# Reshaping a nanobody against a Pedobacter NTF2 family protein

A methionine on one of the target's strands is the landmark of this binding site, which also takes in a pair of phenylalanines and a helix bearing lysines and a glutamate. The target is a nuclear transport factor 2 (NTF2) family protein from Pedobacter, possibly a single domain of it, and the binder is a 113-residue nanobody. All structures and binding effects here are computed, and none has been measured.

Target sequence: MKNLILIALLSFSTVALAQTKSNTNSEVKSIESLGIALVDEQLAAYNTRDLEAFLSTYSDDIKIYSFPNKLSGEGKDYMTKVYGKFFKETPNLHCEIVNRTVLGNTIIDHEKVTGLTGGASMEAIAIYKLKDNKISEVYFISK

Starting nanobody: QVQLVESGGGLVQPGRSLRLSCAASGYIEDIYTMAWYRQAPGKQRELVASIFVTGLKAYADSVKGRFTISRDNGKNTVYLQMNSLKPEDTAVYYCNVNHDEYWGQGTQVTVSS

In silico complex, binder last:
Amino acid sequence: MKNLILIALLSFSTVALAQTKSNTNSEVKSIESLGIALVDEQLAAYNTRDLEAFLSTYSDDIKIYSFPNKLSGEGKDYMTKVYGKFFKETPNLHCEIVNRTVLGNTIIDHEKVTGLTGGASMEAIAIYKLKDNKISEVYFISK
Amino acid sequence: QVQLVESGGGLVQPGRSLRLSCAASGYIEDIYTMAWYRQAPGKQRELVASIFVTGLKAYADSVKGRFTISRDNGKNTVYLQMNSLKPEDTAVYYCNVNHDEYWGQGTQVTVSS
Repeated sequence: MKNLILIALLSFSTVALAQTKSNTNSEVKSIESLGIALVDEQLAAYNTRDLEAFLSTYSDDIKIYSFPNKLSGEGKDYMTKVYGKFFKETPNLHCEIVNRTVLGNTIIDHEKVTGLTGGASMEAIAIYKLKDNKISEVYFISK
Repeated sequence: QVQLVESGGGLVQPGRSLRLSCAASGYIEDIYTMAWYRQAPGKQRELVASIFVTGLKAYADSVKGRFTISRDNGKNTVYLQMNSLKPEDTAVYYCNVNHDEYWGQGTQVTVSS
């Protein structure tokens, strides 16, 4: 009885450590997959000017920055006002992703936006950070 | 109550430069865009450049590489640096805040020999 319990405890300890390491790696990959899906969802909503779908990908306390750390706006009321007007004014709006980098809870997109008022366009880097299964921060770098 | 005051327009020769300025007086709640529009005789008003509170900038194709929009930190002032001016740039240039909420009176830019 004592010898069988001792062997079982030792075996259990080594398996638990290996499973803990594997679960940590799986959590990182799940976060990355979720981030890609959320950013792609807001991109699709952006390209159809679907404000409700666009806003649904962001947290209630969303913060928008001018890189590196200048707060430009926050909260869904701010997003509703700004993007609501923007989508209404730009019926041909289209964002294309030139390049993407993913690391943990961070997605970085090199974006080209066309179909702005008068055929104007812009190019930017957008850095999306995830928290609690939503986009919680965005940092913009303009060309 | 709020006034947008443009300055820096004038008559210049082709190939020269001008710098337009626009300062907002009074209180404007939640500035999220500032922009320059222009209107030539017999044409519709068109966007030239805009700058968002995020620092993002958009340009009309006709001015890309020649014009630069910028904003003063902590002030409600927007600038348009216009390089390599062409006769086609001749227009009244208007300052704008928050899409269509506030407009300036305009400043004339004339590019002619």

Residues are numbered sequentially along each chain, without an antibody numbering scheme. Every change is made in the binder, and each variant is compared with the parent sequence, meaning the best design so far.

1. In the binder's CDR2, Ala58 grazes the target's Leu116, Ser121 and Met122, while Tyr59 forms a backbone-to-backbone hydrogen bond with Ser121. Is the Ala58Asn + Tyr59Ile variant a weaker or stronger partner? Result: far weaker, the prediction says. No reliable bound structure emerges. Asparagine might crowd the interface, or isoleucine might poorly replace the ring, but the two effects cannot be separated.

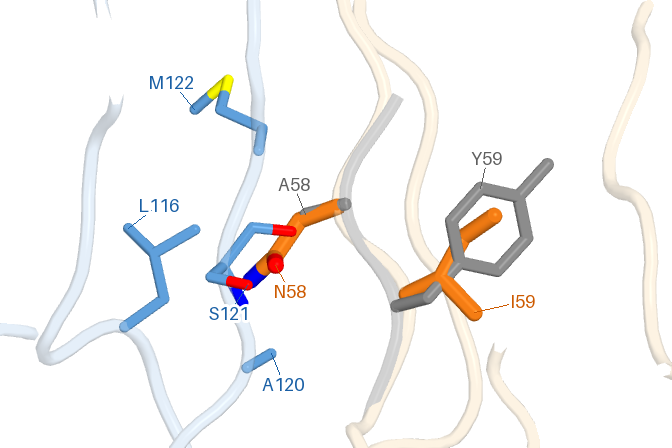
Ala58Asn + Tyr59Ile laid onto the parent's pose near target Leu116, Ser121 and Met122, with old side chains gray, new ones orange and target residues blue. In every panel, a dashed line is a polar contact in that particular model; the description keeps to bonds found in a majority of the models.

2. Lys57, also in CDR2, only brushes the target's Ser121, Met122 and Ser142. Does Lys57Arg disrupt association? Result: no, predicted association is about the same, and the parent sequence stays. Arginine's backbone hydrogen-bonds to Ser142 and its side chain reaches the backbone of target Lys143, without a clear benefit here.

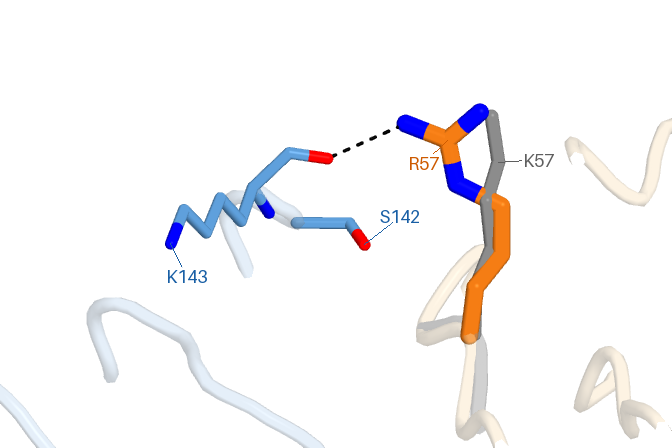
Lys57Arg beside target Ser142 and Lys143.

3. Tyr32 in CDR1 rests on the target's Val82 and hydrogen-bonds to Lys85. Thr54 in CDR2 lies against target Phe140, its backbone bonded to Ser66. Does Tyr32Glu + Thr54Ile make a better binder? Result: no, it is predicted to be much the same, and is not kept. Glu32 forms a salt bridge with Lys85, while Ile54 meets the target's Ile64 and Tyr78 and bonds through its backbone to Ser72. Binder residues Leu47, Val53 and Gly55 each lose a contact, so gains and losses may cancel.

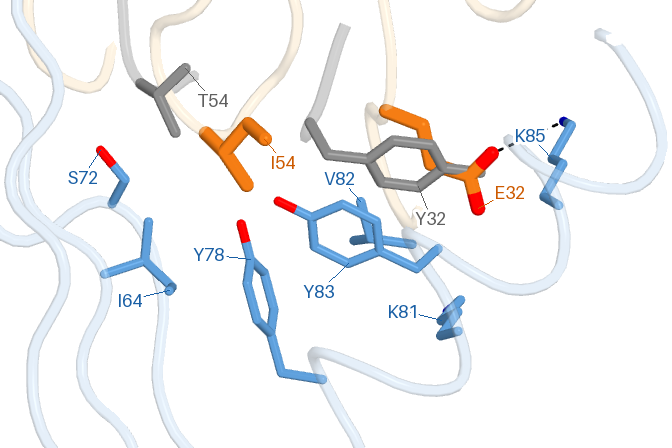
Tyr32Glu + Thr54Ile with target Ile64, Ser72, Tyr78, Val82 and Lys85.

4. Tyr59 holds the target's Ser121 through its backbone, and His99 in CDR3 leans on target Lys85 and Glu89, hydrogen-bonding to the latter. What does Tyr59Phe + His99Lys do to affinity? Result: it raises predicted affinity, and both changes enter the parent sequence. Phe59 keeps the backbone bond, while Lys99 lies along Glu89 and bonds to its backbone. A positive charge plausibly suits that acidic neighbor, though neither change can claim the gain alone.

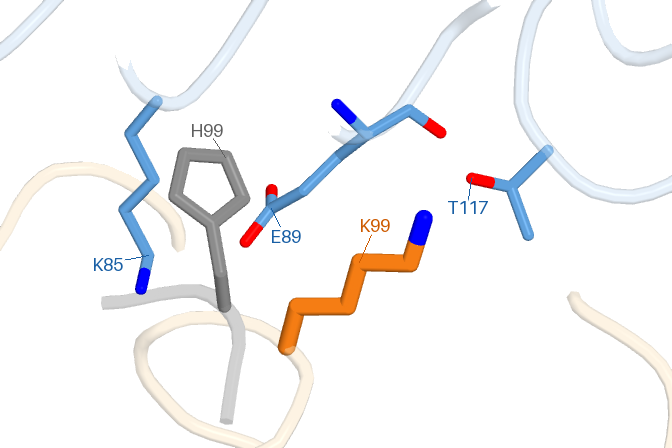
His99Lys near target Lys85, Glu89 and Thr117.

5. Leu56 in CDR2 nestles against the target's Met122, Phe140 and Ser142, and Phe59 pairs with the backbone of Ser121. Does Leu56Tyr + Phe59Thr reduce affinity? Result: yes, predicted affinity falls sharply. The variant finds no convincing placement on the target. Tyrosine may be too large for leucine's spot, and threonine removes the ring at 59, so either could be responsible.

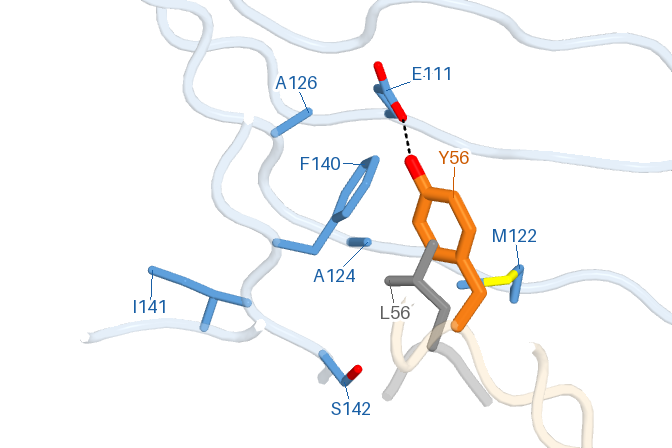
Leu56Tyr among target Met122, Ala124, Phe140 and Ser142.

6. Phe59's link to the target is its backbone bond with Ser121. Does Phe59Trp raise, lower or preserve binding? Result: it lowers predicted binding. The backbone bond survives, so the contacts don't explain the loss. The larger ring may fit less comfortably against the nanobody itself.

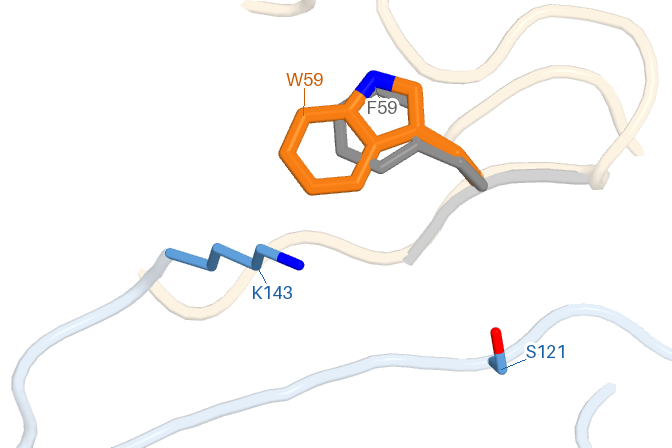
Phe59Trp with target Ser121 and Lys143.

7. Lys99 lies against the target's Glu89 and bonds to its backbone. Is the Lys99Thr variant a weaker or stronger partner? Result: apparently neither, in the prediction, so lysine stays. Threonine still touches Glu89 and hydrogen-bonds to both it and target Lys85. A small polar residue seems to serve as well, which suggests that positive charge is optional here.

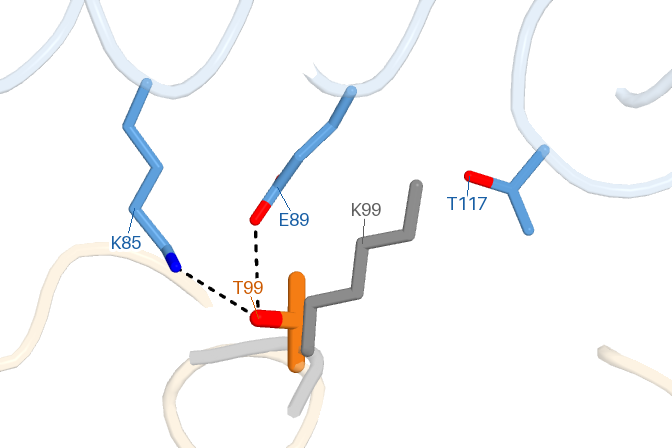
Lys99Thr near target Lys85, Glu89 and Thr117.

8. Phe52 in CDR2 presses against the target's Phe86 and Met122. Does Phe52Leu disrupt association? Result: yes, predicted association is badly disrupted. Leucine loses Phe86 and hardly reaches Met122, and a new contact between binder Thr54 and target Ile64 does not compensate. Being hydrophobic is apparently not enough, as this patch seems to need the reach and flat face of a ring.

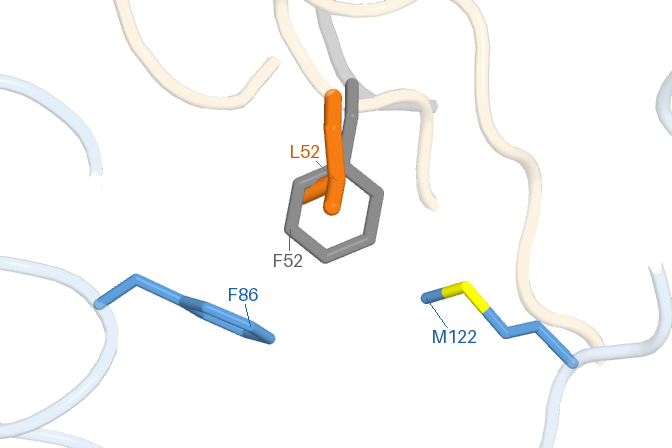
Phe52Leu facing target Phe86 and Met122.

9. Lys99 touches the target's Glu89 and bonds to its backbone, but forms no salt bridge. Does Lys99Arg make a better binder? Result: no, it is predicted to be a worse one. Arginine keeps those contacts and adds a salt bridge with Glu89, so the contacts alone don't account for the drop. An exposed ion pair may simply fail to repay the cost of displacing water and immobilizing a long side chain.

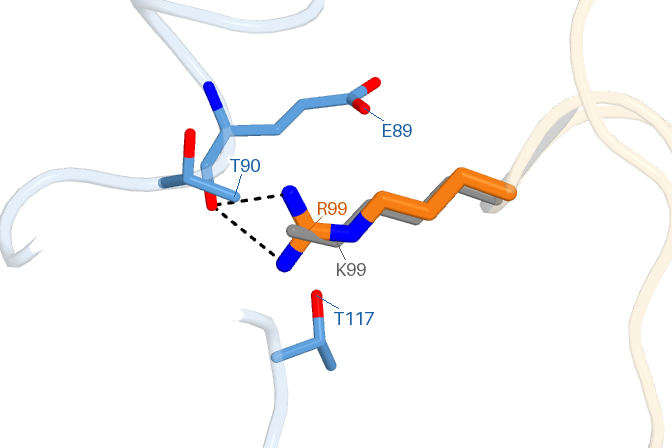
Lys99Arg near target Glu89, Thr90 and Thr117.

10. Phe52 spans the target's Phe86 and Met122. What does Phe52Ser do to affinity? Result: it greatly lowers predicted affinity, leaving no dependable model of the complex. A small polar side chain presumably leaves this oily patch uncovered, in keeping with the loss seen for leucine.

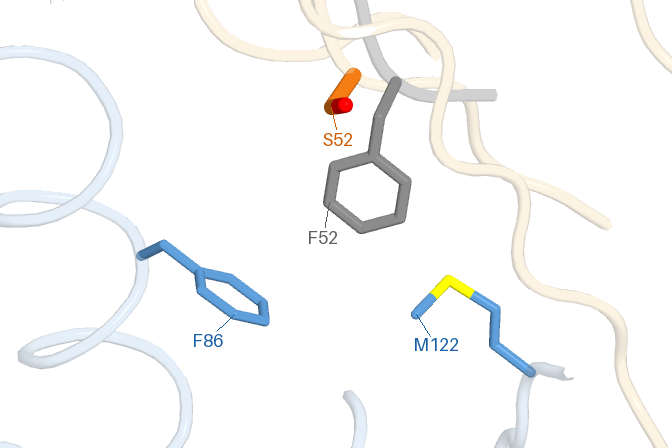
Phe52Ser with target Phe86 and Met122.

11. In the current parent sequence, which carries Phe59 and Lys99, Lys57 bonds through its backbone to the target's Ser142. Does Lys57Arg reduce affinity in this setting? Result: no, predicted affinity increases, and Arg57 joins the parent sequence. It keeps that bond and adds one from its side chain to Ser142's backbone, although binder Tyr32 slips off target Val82. The guanidinium group is well suited to bonding with backbone carbonyls. Since the same change was neutral in variant 2, its value appears to depend on the surrounding sequence.

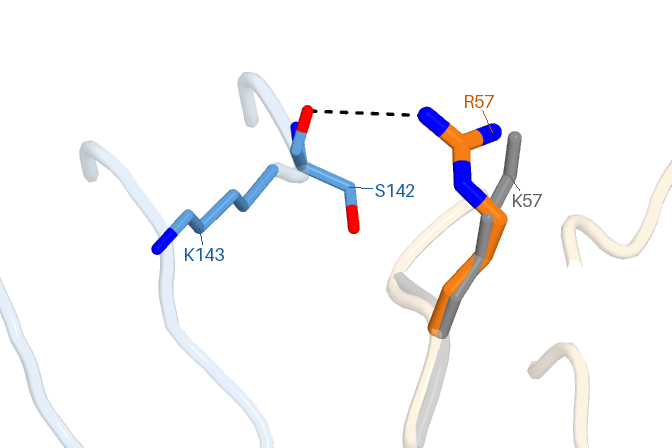
Lys57Arg next to target Ser142 and Lys143.

12. With Arg57 in place, Lys99 still rests on the target's Glu89 and bonds to its backbone. Does Lys99Arg now raise, lower or preserve binding? Result: it again lowers predicted binding. Arginine gains a salt bridge with Glu89 and a hydrogen bond to target Thr117 but gives up the backbone bond, and binder Arg57 loses its bond to the backbone of target Ser142. In both settings, the extra salt bridge comes with no overall advantage.

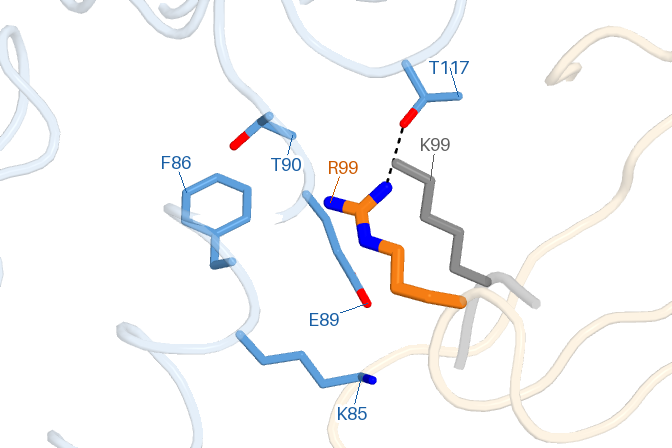
Lys99Arg among target Lys85, Phe86, Glu89 and Thr117.

13. Leu56 occupies the space by the target's Met122, Phe140 and Ser142. Is the Leu56Ile variant a weaker or stronger partner? Result: much weaker, by prediction, with no trustworthy binding arrangement. Isoleucine has the same atoms as leucine but branches closer to the backbone, so shape probably matters here as well as hydrophobicity.

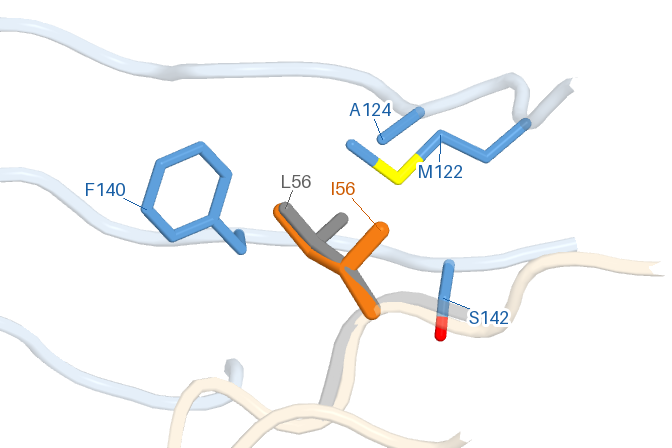
Leu56Ile among target Met122, Ala124, Phe140 and Ser142.

14. Phe59 pairs backbone to backbone with the target's Ser121. Does Phe59Leu disrupt association? Result: yes, severely, in the model. That pairing persists, but binder Tyr32 loses its hydrogen bond to target Lys85, and binder Arg57 loses its bond to the backbone of target Ser142. Taken with the tryptophan result, this suggests that a single six-membered ring helps hold CDR2 in shape.

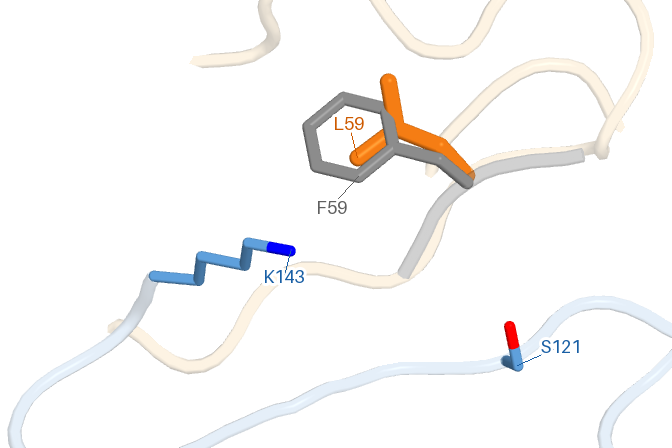
Phe59Leu with target Ser121 and Lys143.

15. Glu101 in CDR3 formed a salt bridge with the target's Lys85 in the starting design, but only skims it in the current parent sequence. Does Glu101Trp make a better binder? Result: no, a far worse one is predicted. Tryptophan also makes little contact with Lys85, while binder Tyr32 trades its hydrogen bond to that lysine for packing against target Lys81 and Val82. The likely cost is a lost negative charge near a lysine-rich helix, since charges attract even without touching.

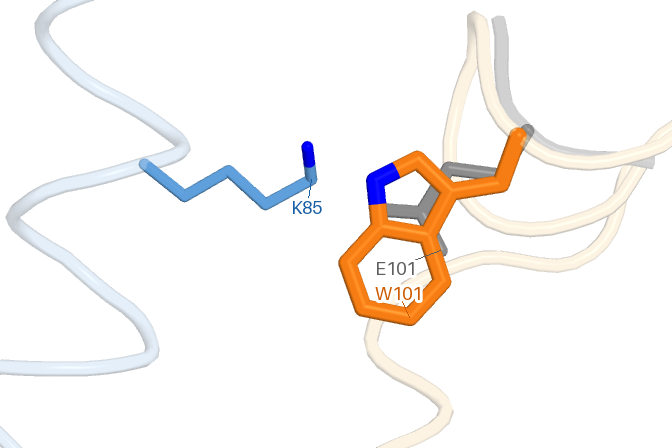
Glu101Trp near target Lys85.

16. Thr54 sits against the target's Phe140, with its backbone bonded to Ser66. What does Thr54Val do to affinity? Result: it lowers predicted affinity. Valine keeps both contacts and adds the target's Ile64 and Ser72. Elsewhere, binder Tyr32 regains target Val82 but loses its bond to Lys85, and binder Arg57 loses its bond to the backbone of target Ser142. Extra hydrophobic contact at 54 may nudge the nanobody out of position, which would also fit the contacts lost in variant 3.

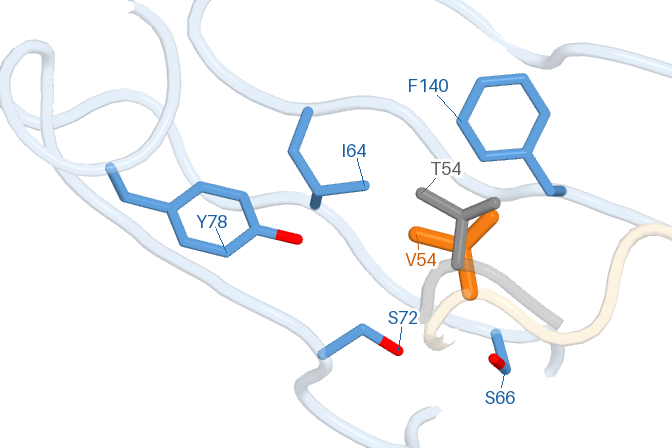
Thr54Val among target Ile64, Ser66, Ser72 and Phe140.

17. Tyr32 now lies against the target's Lys85 and hydrogen-bonds to both it and Glu89. Does Tyr32Leu reduce affinity? Result: no, predicted affinity increases, and Leu32 enters the parent sequence. Leucine gives up the hydrogen bonds and settles against target Lys81 and Lys85. Lysines have long hydrocarbon stems, and covering them may be worth more than polar bonds exposed to water.

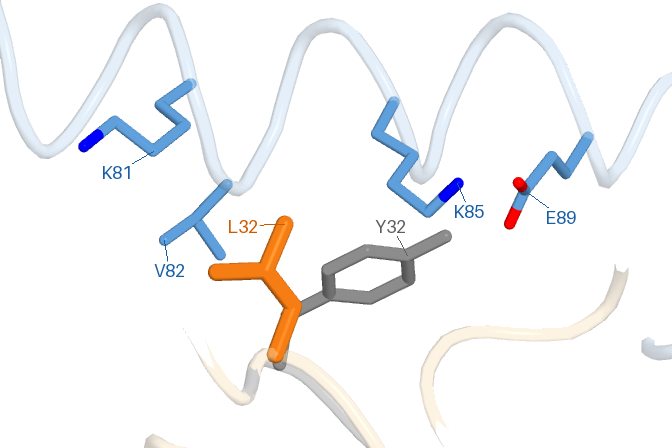
Tyr32Leu beside target Lys81, Val82, Lys85 and Glu89.

18. Leu56 remains tucked against the target's Met122, Phe140 and Ser142. Does Leu56Ser raise, lower or preserve binding? Result: it lowers predicted binding drastically, and no credible complex is found. Serine is probably too short and polar to fill the space, supporting the idea that this spot needs leucine's size and shape.

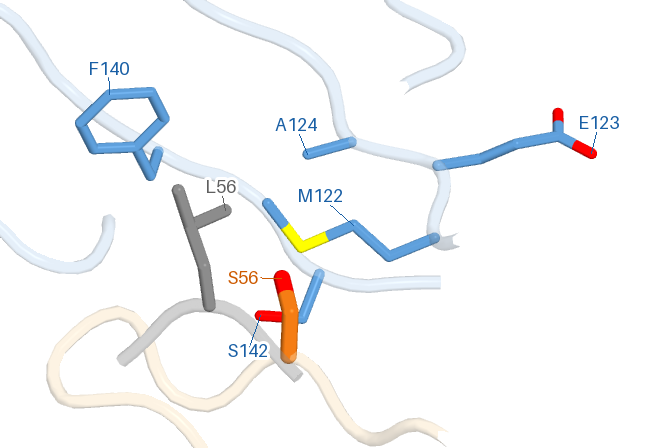
Leu56Ser among target Met122, Ala124, Phe140 and Ser142.

The best design overall is variant 17, which carries Tyr32Leu + Lys57Arg + Tyr59Phe + His99Lys. It is predicted to bind far better than the starting nanobody, and its interface is modelled with confidence.

Final sequence: QVQLVESGGGLVQPGRSLRLSCAASGYIEDILTMAWYRQAPGKQRELVASIFVTGLRAFADSVKGRFTISRDNGKNTVYLQMNSLKPEDTAVYYCNVNKDEYWGQGTQVTVSS

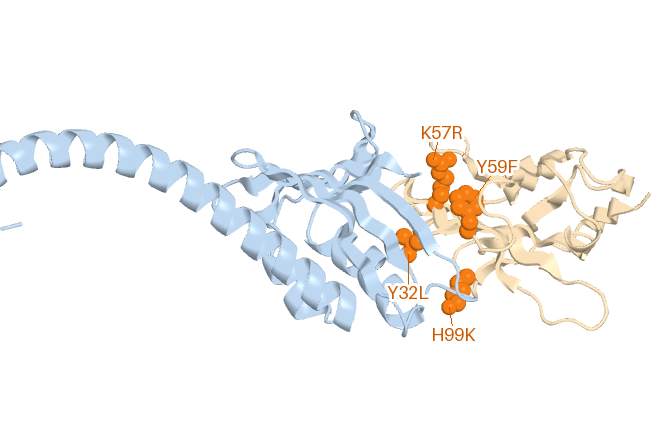
The whole final complex, with the target pale blue, the binder pale orange and the side chains that differ from the start shown as orange spheres.

What does this target want from a binder? The predictions favor a closely fitted hydrophobic center in CDR2, with Phe52 against the target's Phe86 and Met122, and Leu56 against its Met122, Phe140 and Ser142. Around that center, the binder's Val53, Thr54, Arg57 and Phe59 make backbone hydrogen bonds to the target's Ser72, Ser66, Ser142 and Ser121, respectively. Threonine is preferred to valine at 54, and a single aromatic ring suits 59. Arginine at 57 can help in the final sequence context, where it reaches the target backbone at Ser142 and Lys143.

Along the target's helix, the predictions favor leucine at binder position 32 to cover Lys81 and Lys85, flanked by the binder's acidic Asp30 and Glu101, which form salt bridges with those lysines in the final model. Lysine or threonine serves at 99, beside target Glu89. They disfavor smaller side chains at 52, even a close substitute for leucine at 56, leucine or tryptophan at 59, arginine at 99 and tryptophan in place of Glu101.